Look first at a glutamate. On the patch of target we're studying, it is the only acidic residue in a neighbourhood crowded with lysines. The target is 2-C-methyl-D-erythritol 2,4-cyclodiphosphate synthase from Spiroplasma, an enzyme of the non-mevalonate route to isoprenoids, and the sequence here may be one domain of it. The binder is a 90-residue minibinder. All the structures and binding effects discussed here are computed; none has been measured.

Target sequence: MFRIGFSKDRHILTLGKGLTLGAVNVPSVFKAKAYSDGDVLLHAICESLYGAMGMDDLGTYFNKNTKPKGFSSTEIVEDVLKNLKEKEYKIENIDTLIVLDKPNLKEYKSTIKESVCNLFNLKLEQVSIKATTSEYTNENILDVFSNVLISKGE

Starting binder sequence: NEQEEYKKDLEEILKMIKKIIELLKDETDPDFKELYEQFKEMYEVVYDYIEDMKKGKFYLSKSDMQFIVRYLIRLMRKLEELKKERKEKQ

That glutamate is the target's Glu139. Near it lie a greasy strip, Leu15 and Phe30, and a loop carrying Gly16 and Lys17. The binder meets this surface with its second and third helices. On helix 2, Glu41 pairs with the target's Lys31, Asp48 and Asp52 pair with Lys17, and Met42, Val45 and Tyr49 sit over Leu15, Gly16 and Val29. On helix 3, Phe67, Ile68 and Tyr71 cover the greasy strip, while Arg70 pairs with Glu139 and Arg74 hydrogen-bonds to Asn140. In each round we change the current reference, and a change stays only if the prediction improves.

Start on helix 2, in the middle of the interface. Is the tyrosine 49 to phenylalanine variant predicted to strengthen or weaken binding to the target?

Result: Predicted to weaken it, so the starting design remains the reference. Tyr49 uses its side chain to hydrogen-bond to the target's backbone at Gly16 and Val29, and it rests against both residues. Phe49 keeps Val29 and gains Leu15, but both hydrogen bonds go. Nearby, the binder's Phe67 also loses its contact with the target's Glu139. The likely reason is the missing hydroxyl: phenylalanine is just as aromatic, but its ring cannot replace those hydrogen bonds.

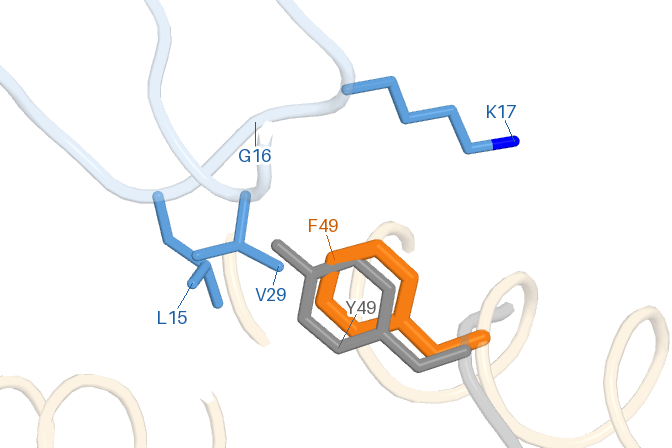
Tyrosine 49 to phenylalanine, with the old side chain in gray, the new one in orange and the target's Leu15, Gly16, Lys17 and Val29 in blue. The close-ups each come from a single predicted structure, whose polar contacts are dashed; the description keeps to bonds found in a majority of the models.

Now the same swap on helix 3. Is tyrosine 71 to phenylalanine something I'd regret ordering, binding-wise?

Result: Not really; predicted binding is about unchanged, and the reference stays as it was. Tyr71 lies against the target's Thr14 and Leu15, and Phe71 does exactly the same. No hydrogen bond from this tyrosine was modelled to begin with, so there was probably little for the hydroxyl to contribute. Compare that with position 49, where the same atoms are removed and the prediction suffers.

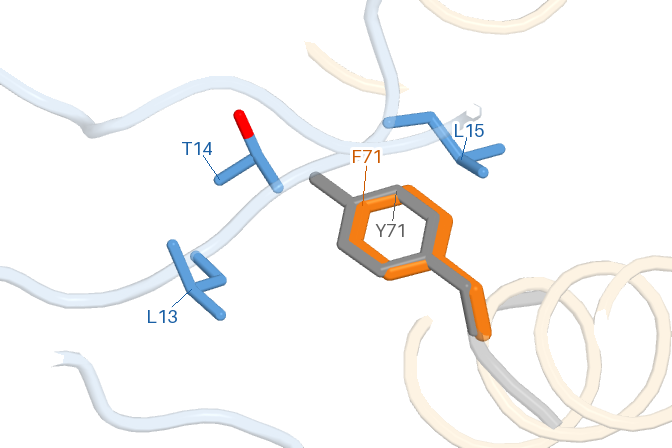
Tyrosine 71 to phenylalanine, beside the target's Leu13, Thr14 and Leu15.

Back to position 49, with a smaller side chain this time. Does tyrosine 49 to valine weaken binding?

Result: Yes, and by a wide margin in the prediction; the reference is unchanged. The hydrogen bonds to the backbone of the target's Gly16 and Val29 vanish, and Val49 only grazes Val29. The binder's Phe58 moves onto Val29, but other contacts are lost: Phe67 with Glu139, Tyr71 with Thr14, and Arg74's hydrogen bond to Asn140. Valine has neither the hydroxyl nor the ring, which plausibly explains why it is predicted to do worse than phenylalanine did.

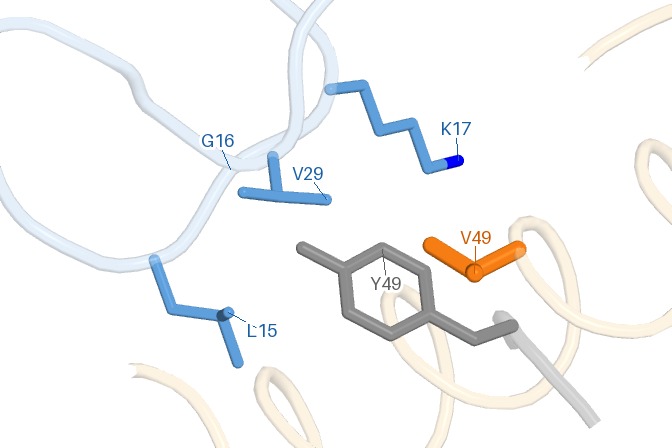
Tyrosine 49 to valine, with the target's Leu15, Gly16, Lys17 and Val29.

Next, helix 1, away from the interface. Does the aspartate 9 to lysine variant lose affinity for the target?

Result: No, it is predicted to gain affinity, and it becomes the new reference. Asp9 has no steady contact with the target, and neither does Lys9. The change reverses a charge, but the modelled contacts don't explain why that should help. It is better to leave this one open than to invent a mechanism.

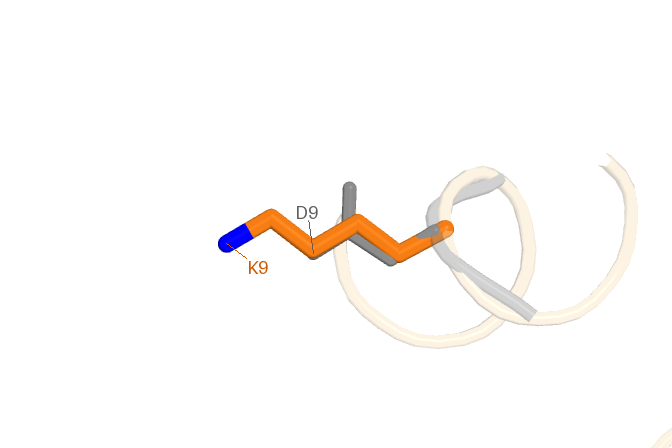
Aspartate 9 to lysine, with no target residue close enough to be drawn.

Two changes together now, both in the loop between helices 2 and 3. Is the variant with phenylalanine 58 to tyrosine and leucine 60 to tryptophan predicted to strengthen or weaken binding?

Result: Predicted to weaken it, and by a lot; the reference keeps Phe58 and Leu60. Both original residues only brush the target's Val29. Tyr58 shifts to a slight touch on Ser28, while Trp60 settles firmly against Val29. Elsewhere, Tyr49 gains Leu15 and Phe67 gains Thr14, but Asp48 loses its salt bridge to Lys17, Phe67 loses Glu139, and Arg74 loses its hydrogen bond to Asn140. Perhaps the added bulk disturbs those better-placed neighbours. Which of the two changes does the damage, this round cannot say.

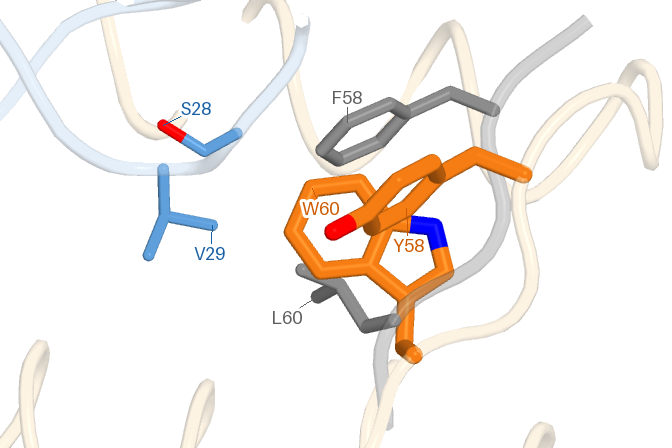
Phenylalanine 58 to tyrosine and leucine 60 to tryptophan, near the target's Ser28 and Val29.

Now the centre of helix 3. Is phenylalanine 67 to tryptophan something I'd regret ordering?

Result: No, it is predicted to improve binding, and the reference now carries Trp67 as well as Lys9. Phe67 already touches the target's Leu15, Phe30 and Glu139. Trp67 keeps all three, adds Leu13 and Thr14, and hydrogen-bonds to Asn140 and to the backbone of Glu139. Around it, the binder's Glu34 pairs with Lys33, Arg74 reaches the backbone of Leu13, and Tyr49 trades Gly16 for Leu15. A larger aromatic that can also hydrogen-bond seems to suit a patch that is part greasy, part polar.

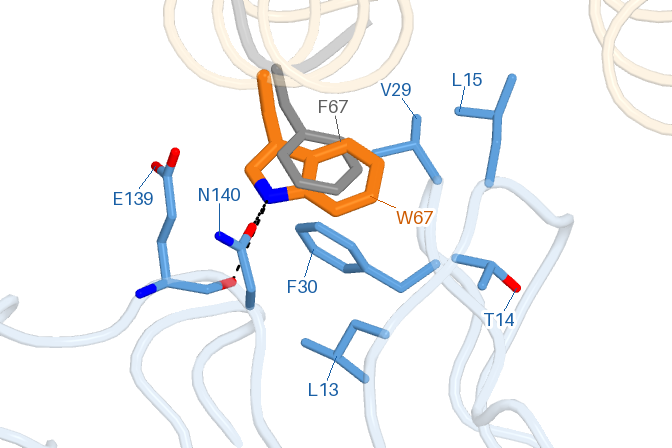
Phenylalanine 67 to tryptophan, among the target's Leu13, Thr14, Leu15, Val29, Phe30, Glu139 and Asn140.

Stay on helix 3, one turn back. Does aspartate 64 to isoleucine weaken binding?

Result: Yes, it is predicted to, and the reference keeps Asp64. This may surprise you, because the contacts look richer. Asp64 lies against the target's Val29; Ile64 covers both Val29 and Phe30, and the binder's Phe58 joins in at Val29. What disappears is a negative charge facing a lysine-rich surface. That may be the cost, though no salt bridge from Asp64 was modelled.

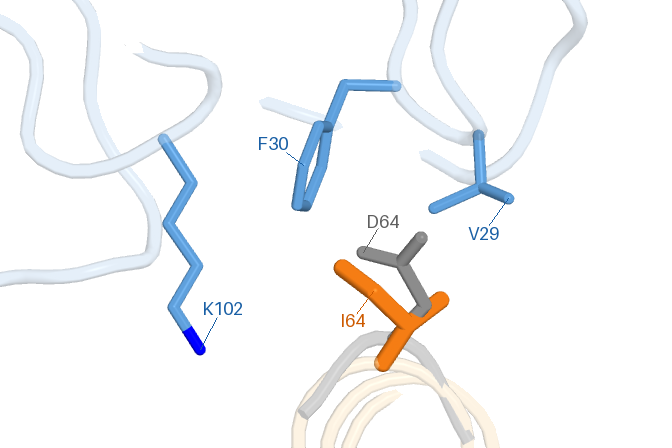
Aspartate 64 to isoleucine, with the target's Val29, Phe30 and Lys102.

Position 71 again, with a different ring. Does the tyrosine 71 to histidine variant lose affinity for the target?

Result: Yes, affinity is predicted to be lost, and Tyr71 stays in the reference. His71 still covers the target's Thr14 and Leu15, and even hydrogen-bonds to Thr14. The binder's Asp52 gains a salt bridge to Lys17, Arg70 and Trp67 gain contacts with Glu139 and Asn140, and Lys78 no longer crowds the like-charged Lys33. Against that, Trp67 loses its hydrogen bond to Asn140, and Arg74 loses the one to Leu13's backbone. Those losses may outweigh the gains, but the contacts don't settle it.

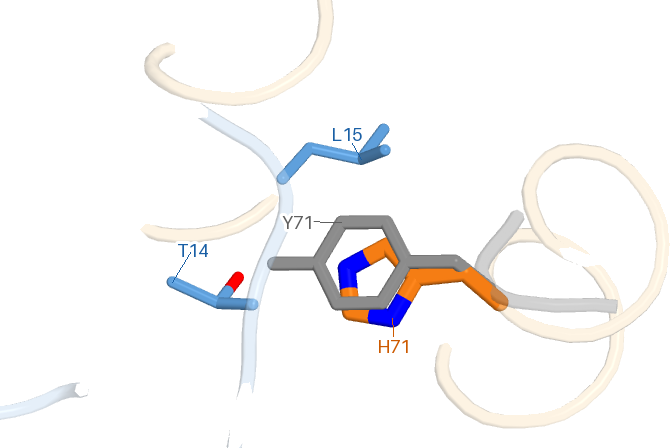
Tyrosine 71 to histidine, beside the target's Thr14 and Leu15.

The next round pairs that same change with one on helix 2. Is the variant with glutamate 41 to tyrosine and tyrosine 71 to histidine predicted to strengthen or weaken binding?

Result: Predicted to weaken it; the reference stands. Glu41's salt bridge to the target's Lys31 gives way to Tyr41 resting on that lysine and hydrogen-bonding to the backbone of Leu15. His71 now touches only Leu15. The binder's Glu34 loses Lys33, and Trp67 loses Leu13 and its hydrogen bond to Glu139's backbone. Removing an acid that faces a lysine is a plausible cost, but with two changes at once, the blame cannot be divided.

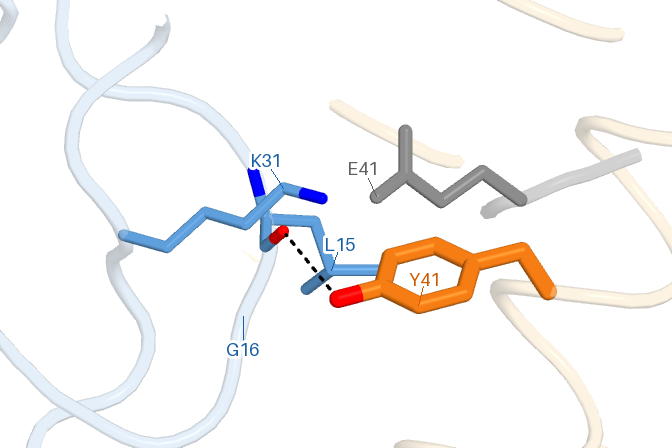
Glutamate 41 to tyrosine, near the target's Leu15, Gly16 and Lys31.

Further along helix 3 sits an arginine. Is arginine 74 to phenylalanine something I'd regret ordering?

Result: Probably; binding is predicted to get far worse, so Arg74 stays. In the reference, Arg74 hydrogen-bonds to the target's Asn140 and to the backbone of Leu13. Phe74 makes no steady contact at all. Asp52 picks up Lys17, but Glu34 loses Lys33, and Trp67 loses its contacts with Glu139. Phenylalanine's side chain has neither charge nor hydrogen-bonding groups, so it likely cannot do arginine's job at this polar edge.

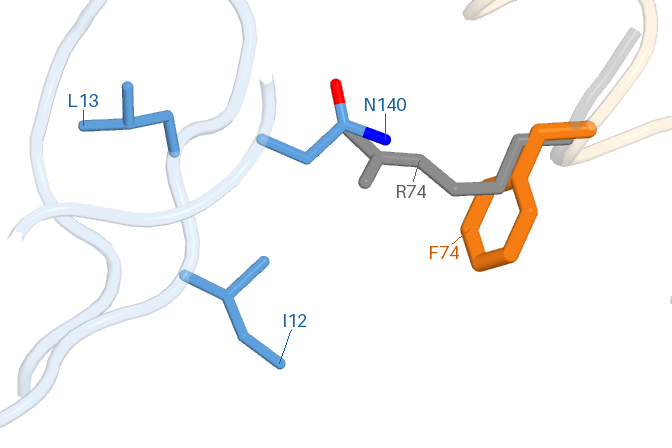
Arginine 74 to phenylalanine, with the target's Ile12, Leu13 and Asn140.

Back on helix 2, consider a small greasy residue. Does valine 45 to asparagine weaken binding?

Result: Yes, it is predicted to, and the reference keeps Val45. Both side chains rest against the target's Leu15 and Gly16, and Asn45 even adds a hydrogen bond to Leu15's backbone. A gained hydrogen bond, then, does not guarantee a better prediction. One reading is that a polar side chain fits less comfortably against leucine than valine does.

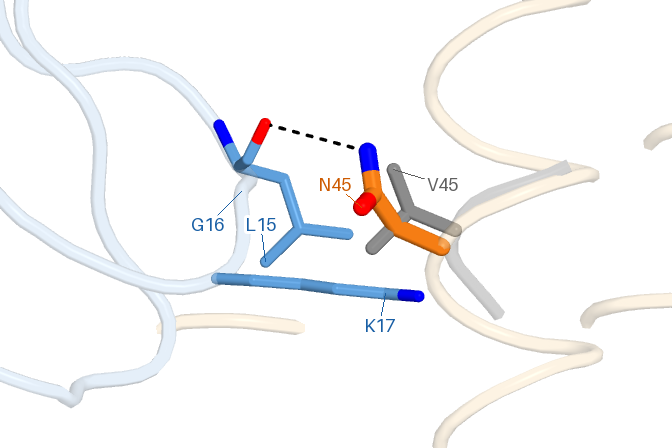
Valine 45 to asparagine, with the target's Leu15, Gly16 and Lys17.

One turn earlier on the same helix is a methionine. Does the methionine 42 to tryptophan variant lose affinity?

Result: Yes, affinity is predicted to be lost, and Met42 remains. Both residues lie against the target's Leu15. But the binder's Tyr71 gives up Leu15 for a hydrogen bond to Thr14, and Arg74 loses its hydrogen bond to Leu13's backbone and its packing against Asn140. Tryptophan's size may be displacing its neighbours.

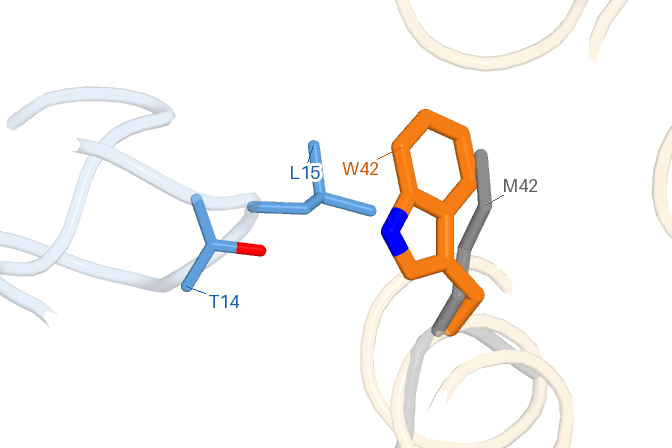
Methionine 42 to tryptophan, with the target's Thr14 and Leu15.

Now two acids enter helix 2 together. Is the variant with methionine 42 to glutamate and aspartate 48 to glutamate predicted to strengthen or weaken binding?

Result: Predicted to strengthen it, and the reference takes on both changes. Glu42 still rests against the target's Leu15, and Glu48 keeps the salt bridge to Lys17 but not the packing. Gln38 now hydrogen-bonds to Lys33, Glu41 pairs with Lys69, and Tyr49 returns to Gly16 while leaving Leu15 and Val29. Trp67 loses its hydrogen bond to Asn140. The extra negative charge among lysines may help, but neither change can claim the credit alone.

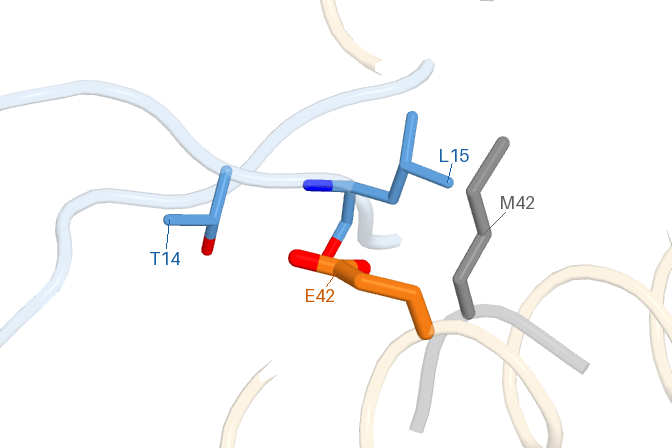
Methionine 42 to glutamate, with the target's Thr14 and Leu15.

With the reference altered, an earlier question is worth asking again. Is tyrosine 71 to histidine something I'd regret ordering now?

Result: Not really; predicted binding is about unchanged, and the reference keeps Tyr71. His71 covers the target's Thr14 and Leu15 as the tyrosine did. Arg74 loses its hydrogen bond to Asn140, while Trp67 gains packing there; Tyr49 swaps Lys17 for Val29, and Glu48 settles against Lys17. The same change looked worse before, so its effect seems to depend on the surrounding design, and the contacts don't show why.

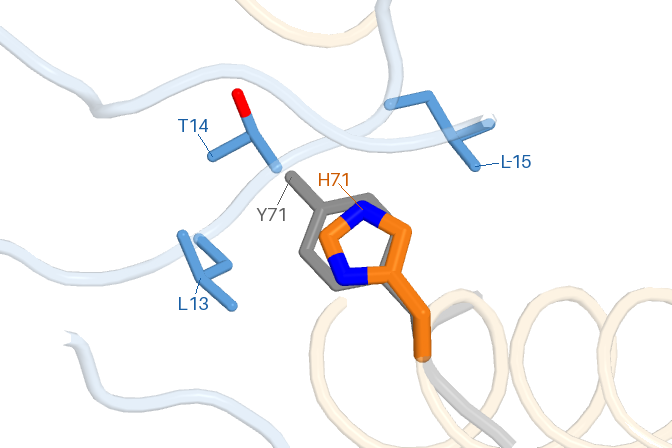
Tyrosine 71 to histidine in the updated reference, with the target's Leu13, Thr14 and Leu15.

Next, two acids become greasy at once. Does combining glutamate 42 to phenylalanine with aspartate 64 to isoleucine weaken binding?

Result: Yes, far worse in the prediction, and the reference is untouched. Glu42 had rested on the target's Leu15 and Asp64 on Val29. For the new pair, the model settles on no reliable placement, so there are no contacts to interpret. Losing two negative charges beside a lysine-rich surface would fit the result, but that is only an inference, and the shares cannot be separated here.

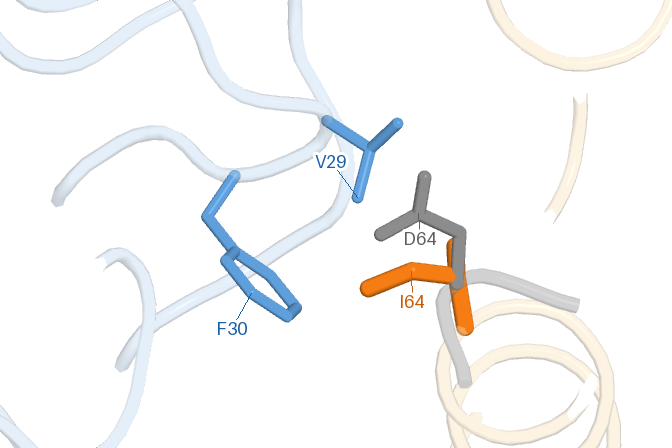
Aspartate 64 to isoleucine, with the target's Val29 and Phe30.

Take one of those two by itself. Does the glutamate 42 to phenylalanine variant lose affinity?

Result: Yes, affinity is predicted to be lost, so Glu42 stays. Phe42 still covers the target's Leu15, Tyr49 gains Leu15 and Val29, and Glu48 packs against Lys17. But Gln38 loses Lys33, Glu41 loses Lys69, and Arg74 loses its salt bridge to Glu139. More greasy contact appears not to make up for the missing charge and the polar links lost around it.

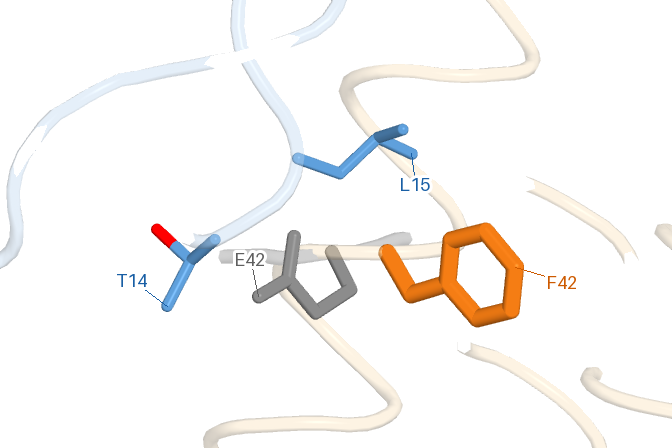
Glutamate 42 to phenylalanine, with the target's Thr14 and Leu15.

The best design overall is therefore the reference with Lys9, Glu42, Glu48 and Trp67, predicted to bind far better than the starting design.

Final binder sequence: NEQEEYKKKLEEILKMIKKIIELLKDETDPDFKELYEQFKEEYEVVYEYIEDMKKGKFYLSKSDMQWIVRYLIRLMRKLEELKKERKEKQ

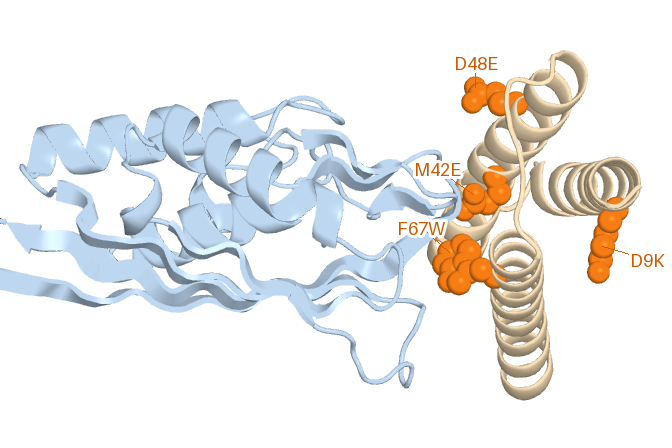
The whole final complex, with the target in pale blue, the binder in pale orange and the side chains that differ from the start shown as orange spheres.

So what does this target want from a binder? The predictions favor a large aromatic at position 67, where tryptophan spans the target's Leu13 to Leu15, Phe30 and Glu139. They favor tyrosine at 49, ring and hydroxyl both, to reach the backbone of Gly16 and Val29. Position 74 wants arginine, for Asn140 and Glu139. Position 45 prefers valine to asparagine against Leu15. Position 71 tolerates phenylalanine, while histidine's effect varies with the design around it.

Around the target's lysines, the predictions favor acids. Asp64 is preferred to isoleucine, and Glu42 to phenylalanine. Glutamates at 42 and 48 help as a pair, with their separate shares unknown, and Glu41 is probably worth keeping, though it was only replaced alongside another change. Lysine at 9 is favored for reasons the contacts don't reveal.

What should you avoid? Greasy replacements for acids near the lysines, bulky aromatics at 42, and the paired enlargement of loop positions 58 and 60. And be wary of counting contacts: several changes here gain them and are still predicted to bind worse.